# Shaping a Minibinder Against a Bacterial Chaperone

The target is a chaperone protein from Gammaproteobacteria, or possibly one domain of it.

Target sequence: MSVYEKMSEKELDQLANYIVSIVQNGASLKDEGAIPEGFMEGIYSFAYDFYQKGKLDEAEAIFKFLCLYDFYNVDYIMGLAAVKQLKKQYQVAIDLYALAYLNAKNDYRPVFYAGQCNLSLGDKEKAKYCFDQVSKNIKDQSMKERADVYLESLKDIPLVVLNTEKEAQYD

The site is a broad, mostly helical surface where hydrophobic patches lie among charged residues. Facing it is a 66-residue minibinder with three helices.

Starting design: SPLLERLAELLYKAARGEPMTDEEIADARRFLEKASRVNDAVVANRTERIRRGELDRIAQYIRGGR

Folding the sequences together gives this model.
Amino acid sequence: MSVYEKMSEKELDQLANYIVSIVQNGASLKDEGAIPEGFMEGIYSFAYDFYQKGKLDEAEAIFKFLCLYDFYNVDYIMGLAAVKQLKKQYQVAIDLYALAYLNAKNDYRPVFYAGQCNLSLGDKEKAKYCFDQVSKNIKDQSMKERADVYLESLKDIPLVVLNTEKEAQYD
Amino acid sequence: SPLLERLAELLYKAARGEPMTDEEIADARRFLEKASRVNDAVVANRTERIRRGELDRIAQYIRGGR
């Protein structure tokens, strides 16, 4: 019984402009408060199902929407990054994992996957740095053990030390 | 935003496996295409700021390499 009305190109452009204005000012579409959380959880599960089935273009499109809806949600960015990693777009995946790390600096999961991507790109120094950061900081014992396996294989690679390590130590 | 709500409803309808009309599918694809372009621009802007060292040195280092 429902009658669906097609969206005009003007309405689509208005939506795009609206999204840009919100996100560029540091906000998320989530702050507009219009969409039930259960809808977003369902849409996330839908994207994840596509990802698990290897339907990567579909997963990518939906994860991109999820990221715009809540740019500070680490799981949404991680989902998009994981799709890019499976598509072997390693530098793009690393960029997204870095953004995920910025959103929750006490979450080292993105650093682990950035390490894998750097290793795939042949940058063993950056990979070692990533896995070392995971080993030192992650609370998940399973991921720590995985990072330690990588560190053993990289034992002959010099470890880079950054002066911004643990912001609370230095200004 | 009524338009954002319509997109979320279309995607949620698809997630539940409900039948969708050809127009609903076409509009969902058009919305996602526009959202994809916006997402790409936002990501590009934020990652360039990381590259220039504006946000966080650890994020900059793990991102580096081309």
């Amino acid at each position: 019984m429902s009658v669906y009305e097609k969206m005009s190109e003007k309405e689509l452009d208005q939506l795009a402009n609206y999204i840009v204005s919100i996100v560029q000012n540091g906000a998320s579409l989530k702050d507009e408060g219009a969409i039930p959380e259960g809808f977003m959880e369902g849409i996330y599960s839908f994207a994840y199902d596509f990802y698990q089935k290897g339907k990567l273009d579909e997963a990518e499109a939906i994860f991109k929407f999820l990221c715009l809806y809540d740019f500070y949600n680490v799981d949404y960015i991680m989902g998009l990054a994981a799709v890019k990693q499976l598509k072997k777009q390693y530098q793009v995946a690393i960029d997204l994992y870095a953004l995920a790390y910025l959103n929750a600096k006490n979450d080292y999961r993105p650093v682990f996957y950035a390490g894998q991507c750097n290793l795939s790109l042949g940058d063993k120094e950056k990979a070692k740095y990533c896995f070392d950061q995971v080993s030192k900081n992650i609370k998940d014992q399973s991921m720590k053990e995985r990072a330690d396996v990588y560190l053993e294989s990289l034992k002959d690679i010099p470890l880079v030390v950054l002066n911004t390590e643990k912001e609370a130590q230095y200004d | 935003s009524p338009l954002l709500e319509r997109l979320a409803e279309l995607l949620y309808k698809a997630a539940r496996g409900e039948p969708m009309t050809d127009e609903e599918i076409a509009d969902a694809r058009r919305f996602l295409e526009k959202a994809s372009r916006v997402n790409d621009a936002v990501v590009a802007n934020r990652t360039e700021r990381i590259r220039r060292g504006e946000l966080d040195r650890i994020a900059q280092y793990i991102r580096g390499g081309r």

Binder helix 1 lies against target I35, F39, F46 and F65. Helix 2 runs from the target's N-terminal region past K64 and L68 to D95 and L99, and helix 3 reaches target Y101, Y129 and L162. All structures and effects on binding here are a prediction model's presumably reasonable guesses, not measurements.

Substitutions always refer to the binder. Each design is built from and compared with the running best, initially the starting design.

## Design 1: E5D, R6V and D40L

With E5D, R6V and D40L, the binder likely ranks far below the running best. In helix 1, binder E5 originally touches target A34, while binder R6 meets target M7 and hydrogen-bonds to the backbone of target E5. In helix 2, binder D40 forms a salt bridge with target K64, which leucine cannot do. The variant has no reliable placement, so the loss cannot be traced to any one substitution.

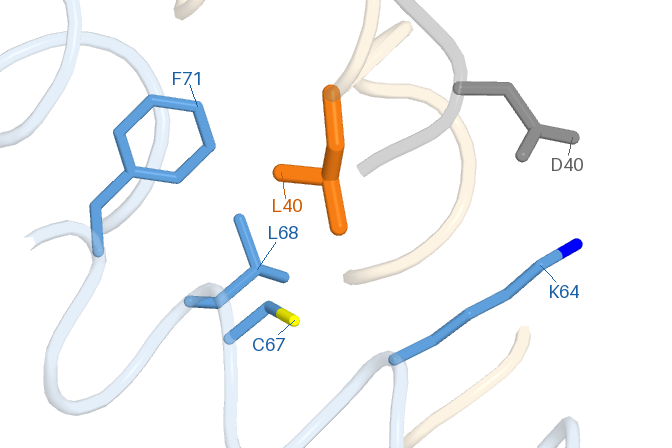
D40L is laid onto the earlier design's pose near target K64, L68 and F71, with the old side chain gray, the new one orange and target residues blue. Only one of the repeated predictions is pictured each time, with dashes for its possible hydrogen bonds; some don't hold up in repeat predictions, and the text doesn't count them.

## Design 2: T47N

The T47N variant's predicted affinity sinks below that of the running best. Threonine, in helix 2, rests against target D95 and L99, whereas asparagine keeps only D95. The compact, branched shape of threonine, with its methyl group, may suit this partly hydrophobic spot better.

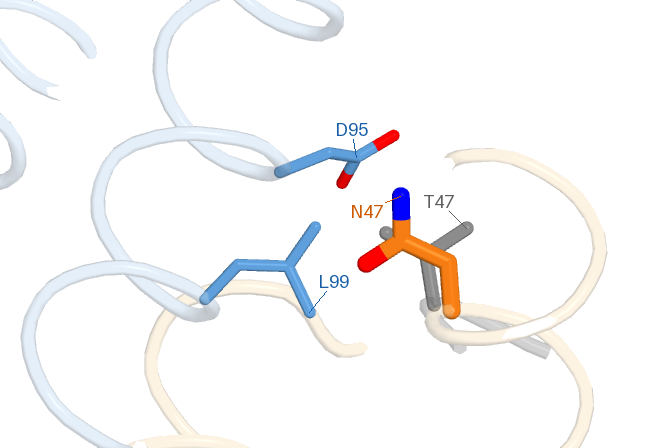
T47N is shown with target D95 and L99.

## Design 3: Y61Q

The Y61Q variant shows essentially unchanged binding in the prediction. The helix 3 tyrosine lies against target K126, Y129, V160 and L162. Glutamine loses K126 but stays by Y129 and hydrogen-bonds to the target backbone at V160 and L162. These polar contacts may compensate for the missing ring. Tyrosine is retained.

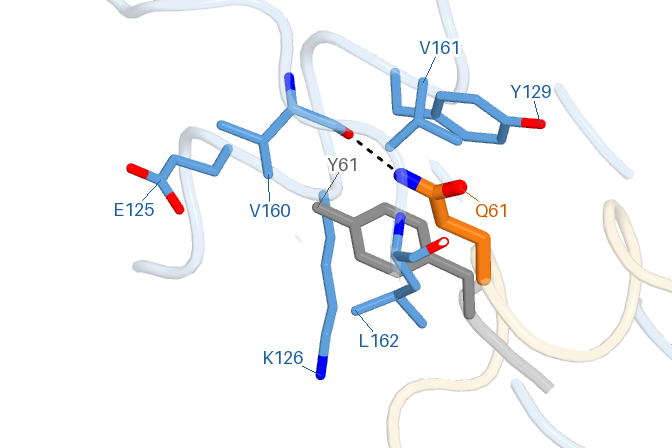
Y61Q is shown with target K126, Y129, V160 and L162.

## Design 4: I58Y

After I58Y, the binder is expected to roughly match the running best in affinity. This helix 3 position exchanges target Y101 for Y129 and L162, and binder V43 picks up target F71. The trade appears even, and isoleucine stays.

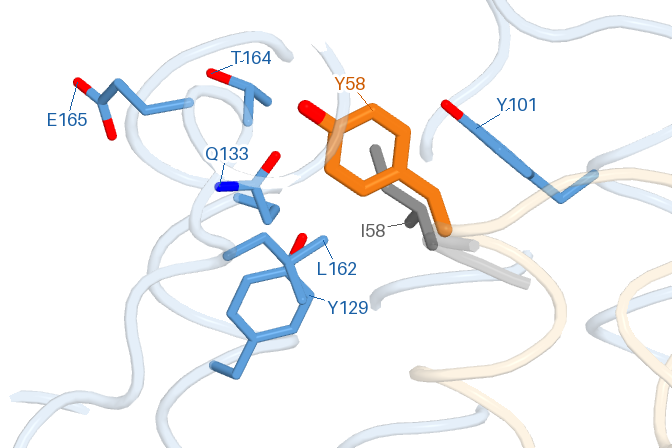
I58Y is shown with target Y101, Y129 and L162.

## Design 5: A15I

With A15I, the design is predicted to bind far more weakly than the running best. The helix 1 alanine sits against target F46, and the variant cannot be placed with confidence. A plausible reading is that this close approach has room for a methyl group but not for bulky, branched isoleucine.

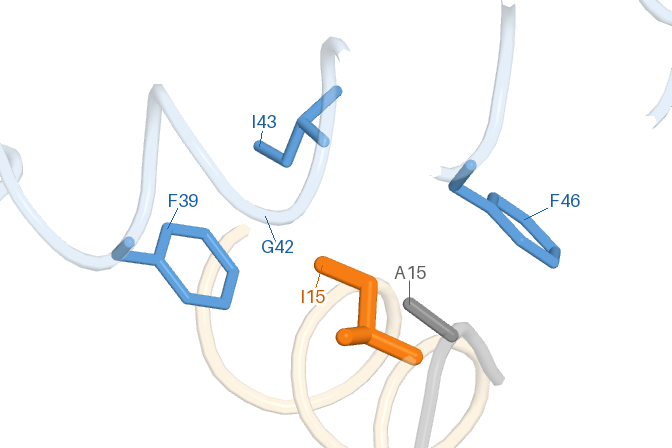
A15I is shown with target F39, G42, I43 and F46.

## Design 6: E24F, S36D and Y61L

With E24F, S36D and Y61L, the binder likely ranks far below the running best. Beforehand, binder E24 touches target Y4, binder S36 hydrogen-bonds to target K64, and binder Y61 lies among target K126, Y129 and L162. Both helix 2 and helix 3 are altered, and no dependable arrangement emerges to show which change matters.

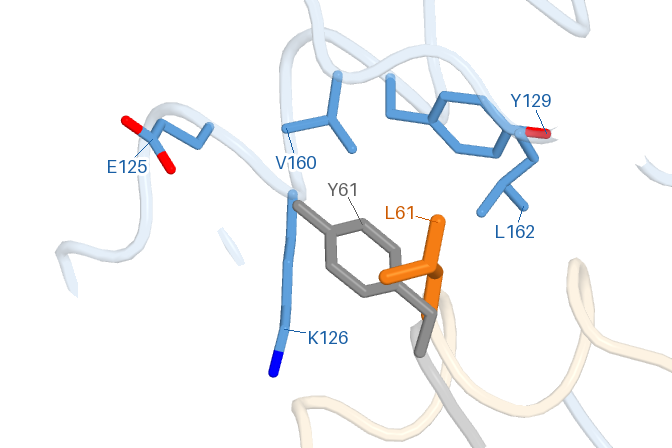
Y61L is shown with target K126, Y129, V160 and L162.

## Design 7: A35V

The A35V variant's computed affinity stays about level with the running best. The helix 2 alanine only grazes target L68, while valine reaches target K64, F65 and L68. Binder V43 also gains target F71. The extra contact brings no clear benefit, so alanine remains.

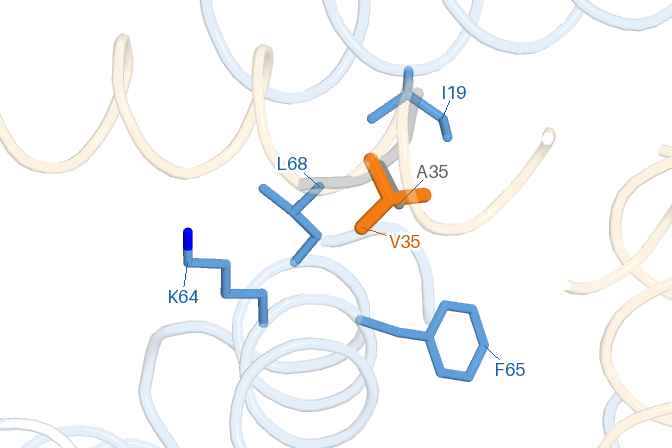
A35V is shown with target I19, K64, F65 and L68.

## Design 8: T47H

The T47H variant shows much poorer predicted binding. Threonine fits against target D95 and L99, but histidine leaves the binder without a trustworthy placement. Together with T47N, this suggests that the position tolerates larger polar side chains badly.

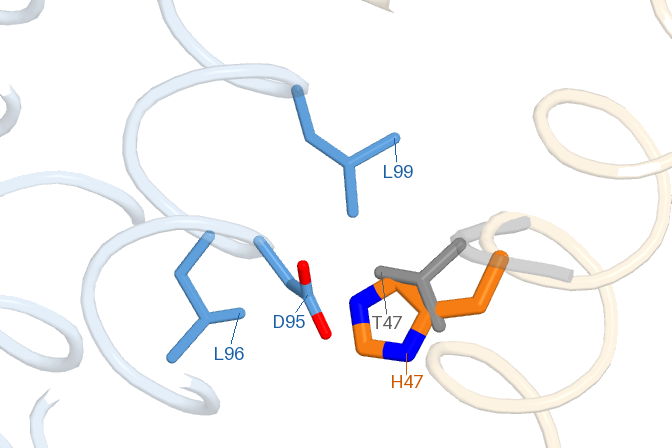
T47H is shown with target D95, L96 and L99.

## Design 9: E24D, R46N and R66E

After E24D, R46N and R66E, a large loss in affinity is expected relative to the running best. In helix 2, binder E24 originally meets target Y4, and binder R46 lies across target F71 and L99. The binder's terminal R66 skims target Q91 and D95. Glutamate there might repel target D95, but the variant's placement is uncertain and the effects cannot be separated.

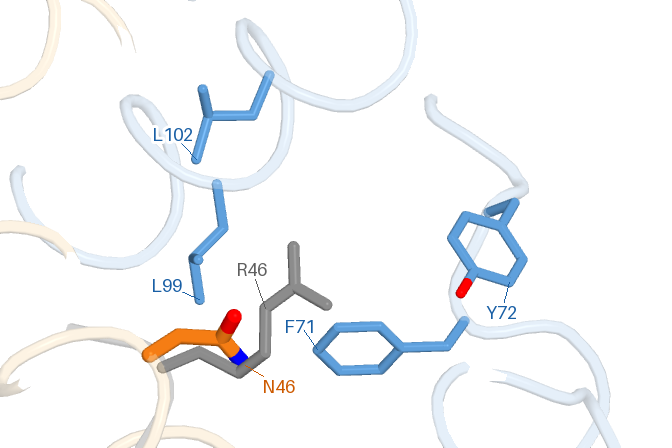
R46N is laid onto the earlier design's pose near target F71, Y72, L99 and L102.

## Design 10: R63S

With R63S, the design is predicted to bind more strongly than the running best. Serine keeps this helix 3 position's backbone hydrogen bond to target Q91 and replaces the salt bridge to target D95 with a hydrogen bond. Binder R51 now forms a salt bridge with target D95 instead, so the smaller side chain may make room for a better arrangement around that aspartate.

Elsewhere, binder V43 and I58 gain target F71 and T164 respectively, while binder I62 loses its backbone hydrogen bond to target N118. R63S is carried forward.

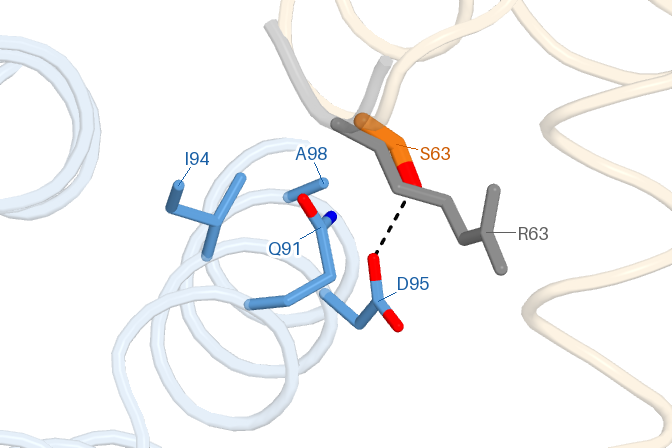
R63S is shown with target Q91, I94, D95 and A98.

## Design 11: L4E

With L4E, the binder likely ranks below the running best. The helix 1 leucine nestles among target L29, I35 and F65, and glutamate retains only L29. A carboxylate is costly to remove from water, which probably makes it a poor match for this hydrophobic patch.

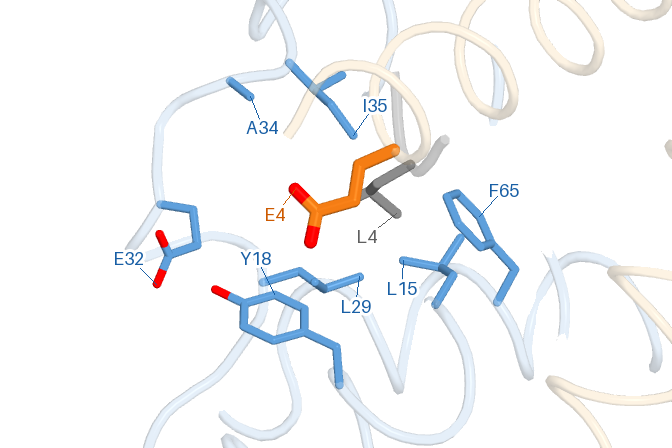
L4E is shown with target L29, I35 and F65.

## Design 12: S36Q, R51H and D56R

The predicted affinity of the S36Q, R51H and D56R variant falls far below that of the running best. Binder Q36 touches target A61 and K64 but lacks serine's hydrogen bond to the lysine. Binder H51 hardly reaches target D95, losing the salt bridge. In the loop before helix 3, binder R56 gives up aspartate's salt bridge to target K105, while gaining contact with target E167 and a hydrogen bond to the backbone of target Y101. Any of the lost polar pairings could contribute.

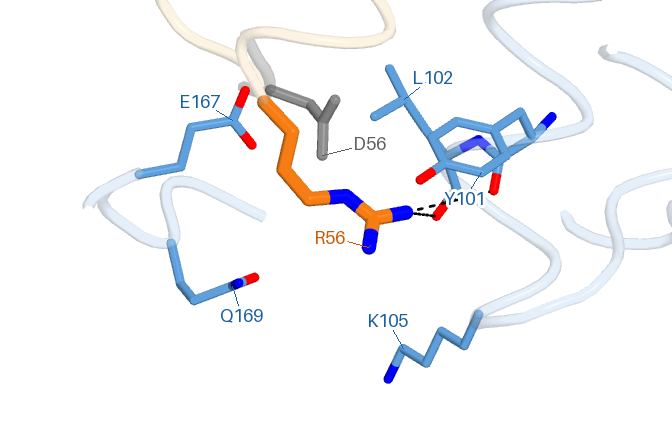
D56R is shown with target Y101, L102, K105 and E167.

## Design 13: K34I

The K34I variant shows little change in modelled binding. In helix 2, lysine touches target L12 and forms salt bridges with target E9 and D13, whereas isoleucine meets target L12 and A16. Exposed salt bridges often contribute little, so hydrophobic contact may be enough to offset them. Lysine is kept.

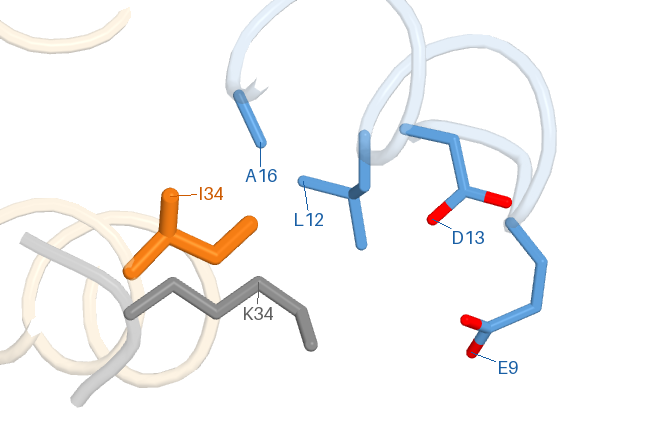
K34I is shown with target E9, L12, D13 and A16.

## Design 14: D27E

After D27E, the binder is expected to gain affinity over the running best. The helix 2 aspartate hydrogen-bonds to target Y4 and the backbone of target M7, yet glutamate holds no consistent contact. Binder L11 gains target I62 and binder V38 gains target L15, while binder L3 and D56 lose target L15 and L102 respectively. These contacts do not clearly explain the gain. D27E joins R63S in the running best.

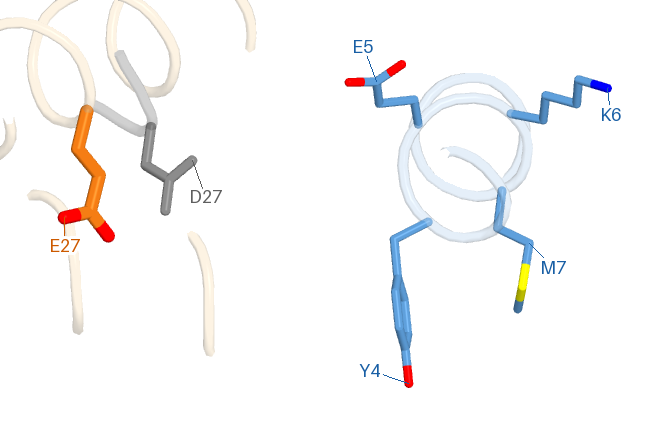
D27E is shown with target Y4, E5, K6 and M7.

## Design 15: R51D

With R51D, the design is predicted to bind much more weakly than the running best. The salt bridge from helix 2 to target D95 disappears, and the new aspartate finds no lasting partner. Binder D56 and A59 gain contact with target L102 without rescuing the design. Reversing the charge probably turns an attraction into a repulsion.

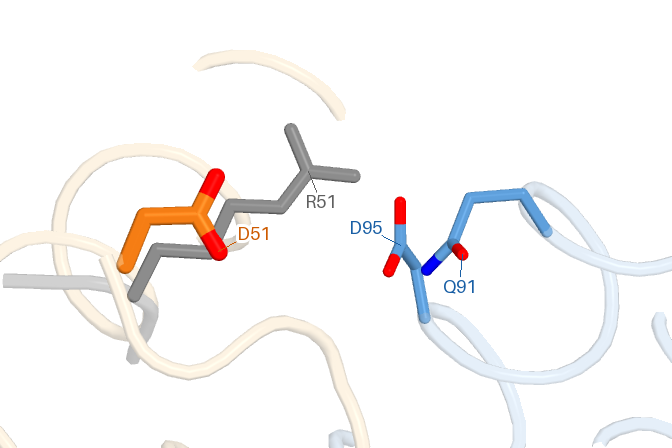
R51D is shown with target Q91 and D95.

## Design 16: E5M, E9W and R57F

With E5M, E9W and R57F, the binder likely ranks below the running best. The helix 1 glutamates only brush the target, whereas binder M5 reaches target I35, P36 and F39, and binder W9 reaches target V3 and Y4. In helix 3, position 57 trades target L162 for K166. Meanwhile, binder L4, L11 and Y12 lose target L68, I62 and I43 respectively. The new side chains may together shift helix 1 from a better seat.

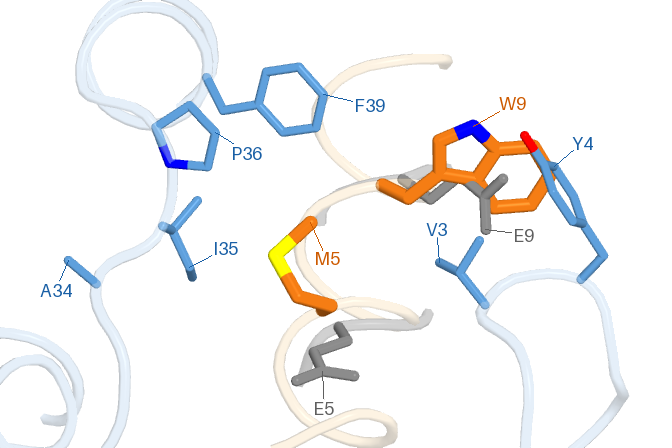
E5M and E9W are shown with target V3, Y4, I35, P36 and F39.

## Design 17: Y12F, N39F and V42I

The computed affinity of the Y12F, N39F and V42I variant drops below that of the running best. Binder F12 keeps target F39 and I43 and adds G42. In helix 2, binder F39 extends beyond target K64 and L68 to C67, F71, L80 and L96, while binder I42 loses target I19. Further along, binder N45, R46 and I50 lose target V20, V23 and L99 respectively. The added bulk may displace helix 2, though no substitution is tested alone.

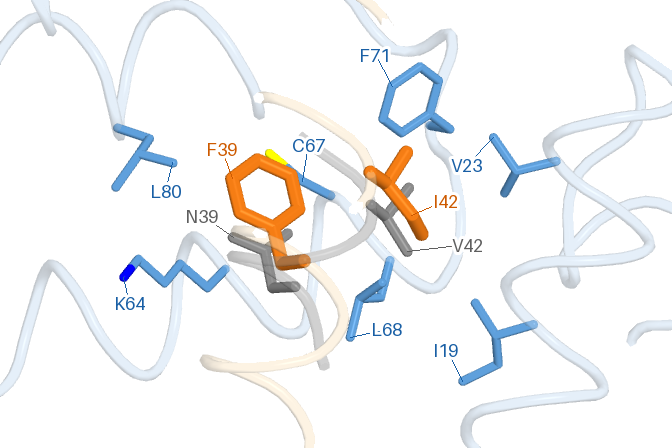
N39F and V42I are shown with target I19, K64, L68, F71 and L80.

## Design 18: F31L, V38L and R46Q

The F31L, V38L and R46Q variant shows better predicted binding. All three lie in helix 2. Binder L31 meets target Y4, where phenylalanine had no stable contact. Binder L38 keeps target L12, L15, A16 and L68 and adds I19, while binder Q46 preserves arginine's contacts with target V23, F71 and L99. Binder E27 also gains a hydrogen bond to target S2. The helix may fit more snugly overall, but the credit cannot be divided. All three substitutions are kept.

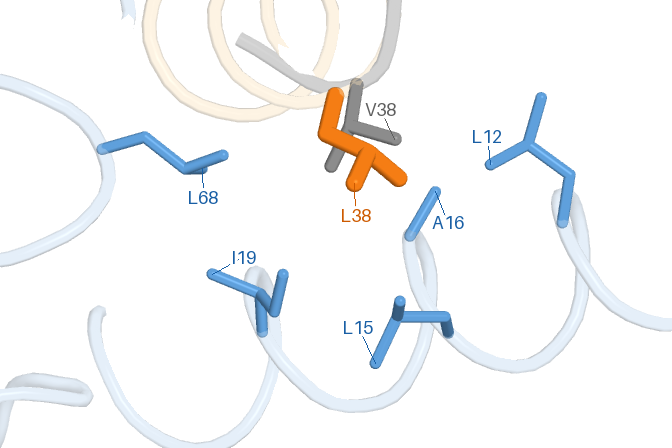
V38L is shown with target L12, L15, A16, I19 and L68.

## The overall best design

Design 18 is the best, combining D27E, F31L, V38L, R46Q and R63S. It is predicted to bind far better than the starting design, and its interface is modelled with confidence.

Final sequence: SPLLERLAELLYKAARGEPMTDEEIAEARRLLEKASRLNDAVVANQTERIRRGELDRIAQYISGGR

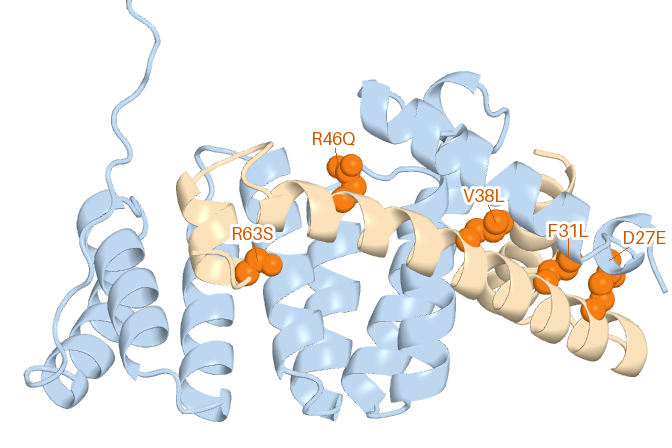
The final complex shows the target in pale blue and the binder in pale orange, with side chains that differ from the start as orange spheres.

## What this target wants from a binder

The predictions favor a hydrophobic face on helix 1, with binder L4, L7, L11 and Y12 covering the patch around target F39, I43 and F65. Small alanine suits binder position 15, against target F46.

Along helix 2, they favor aliphatic side chains at binder positions 38, 42 and 50, facing target I19, F71 and L99, and compact threonine at 47. Leucines at 31 and 38 and glutamine at 46 are supported only as a set, and glutamate at 27 is favored for unclear reasons. In helix 3, binder I58, Y61 and I62 cover the region around target Y129, with some latitude at 58 and 61.

The clearest polar preference is at target D95, best served here by binder R51 and the small hydroxyl side chain of binder S63. The best design also keeps binder S36 and D40 paired with target K64, though neither is tested alone.

The predictions argue against a negative charge at binder positions 4 and 51, bulk at 15, and larger polar side chains at 47. They also caution against adding large hydrophobic groups merely to touch more of the target, since local gains can come with lost contacts along the rest of a helix.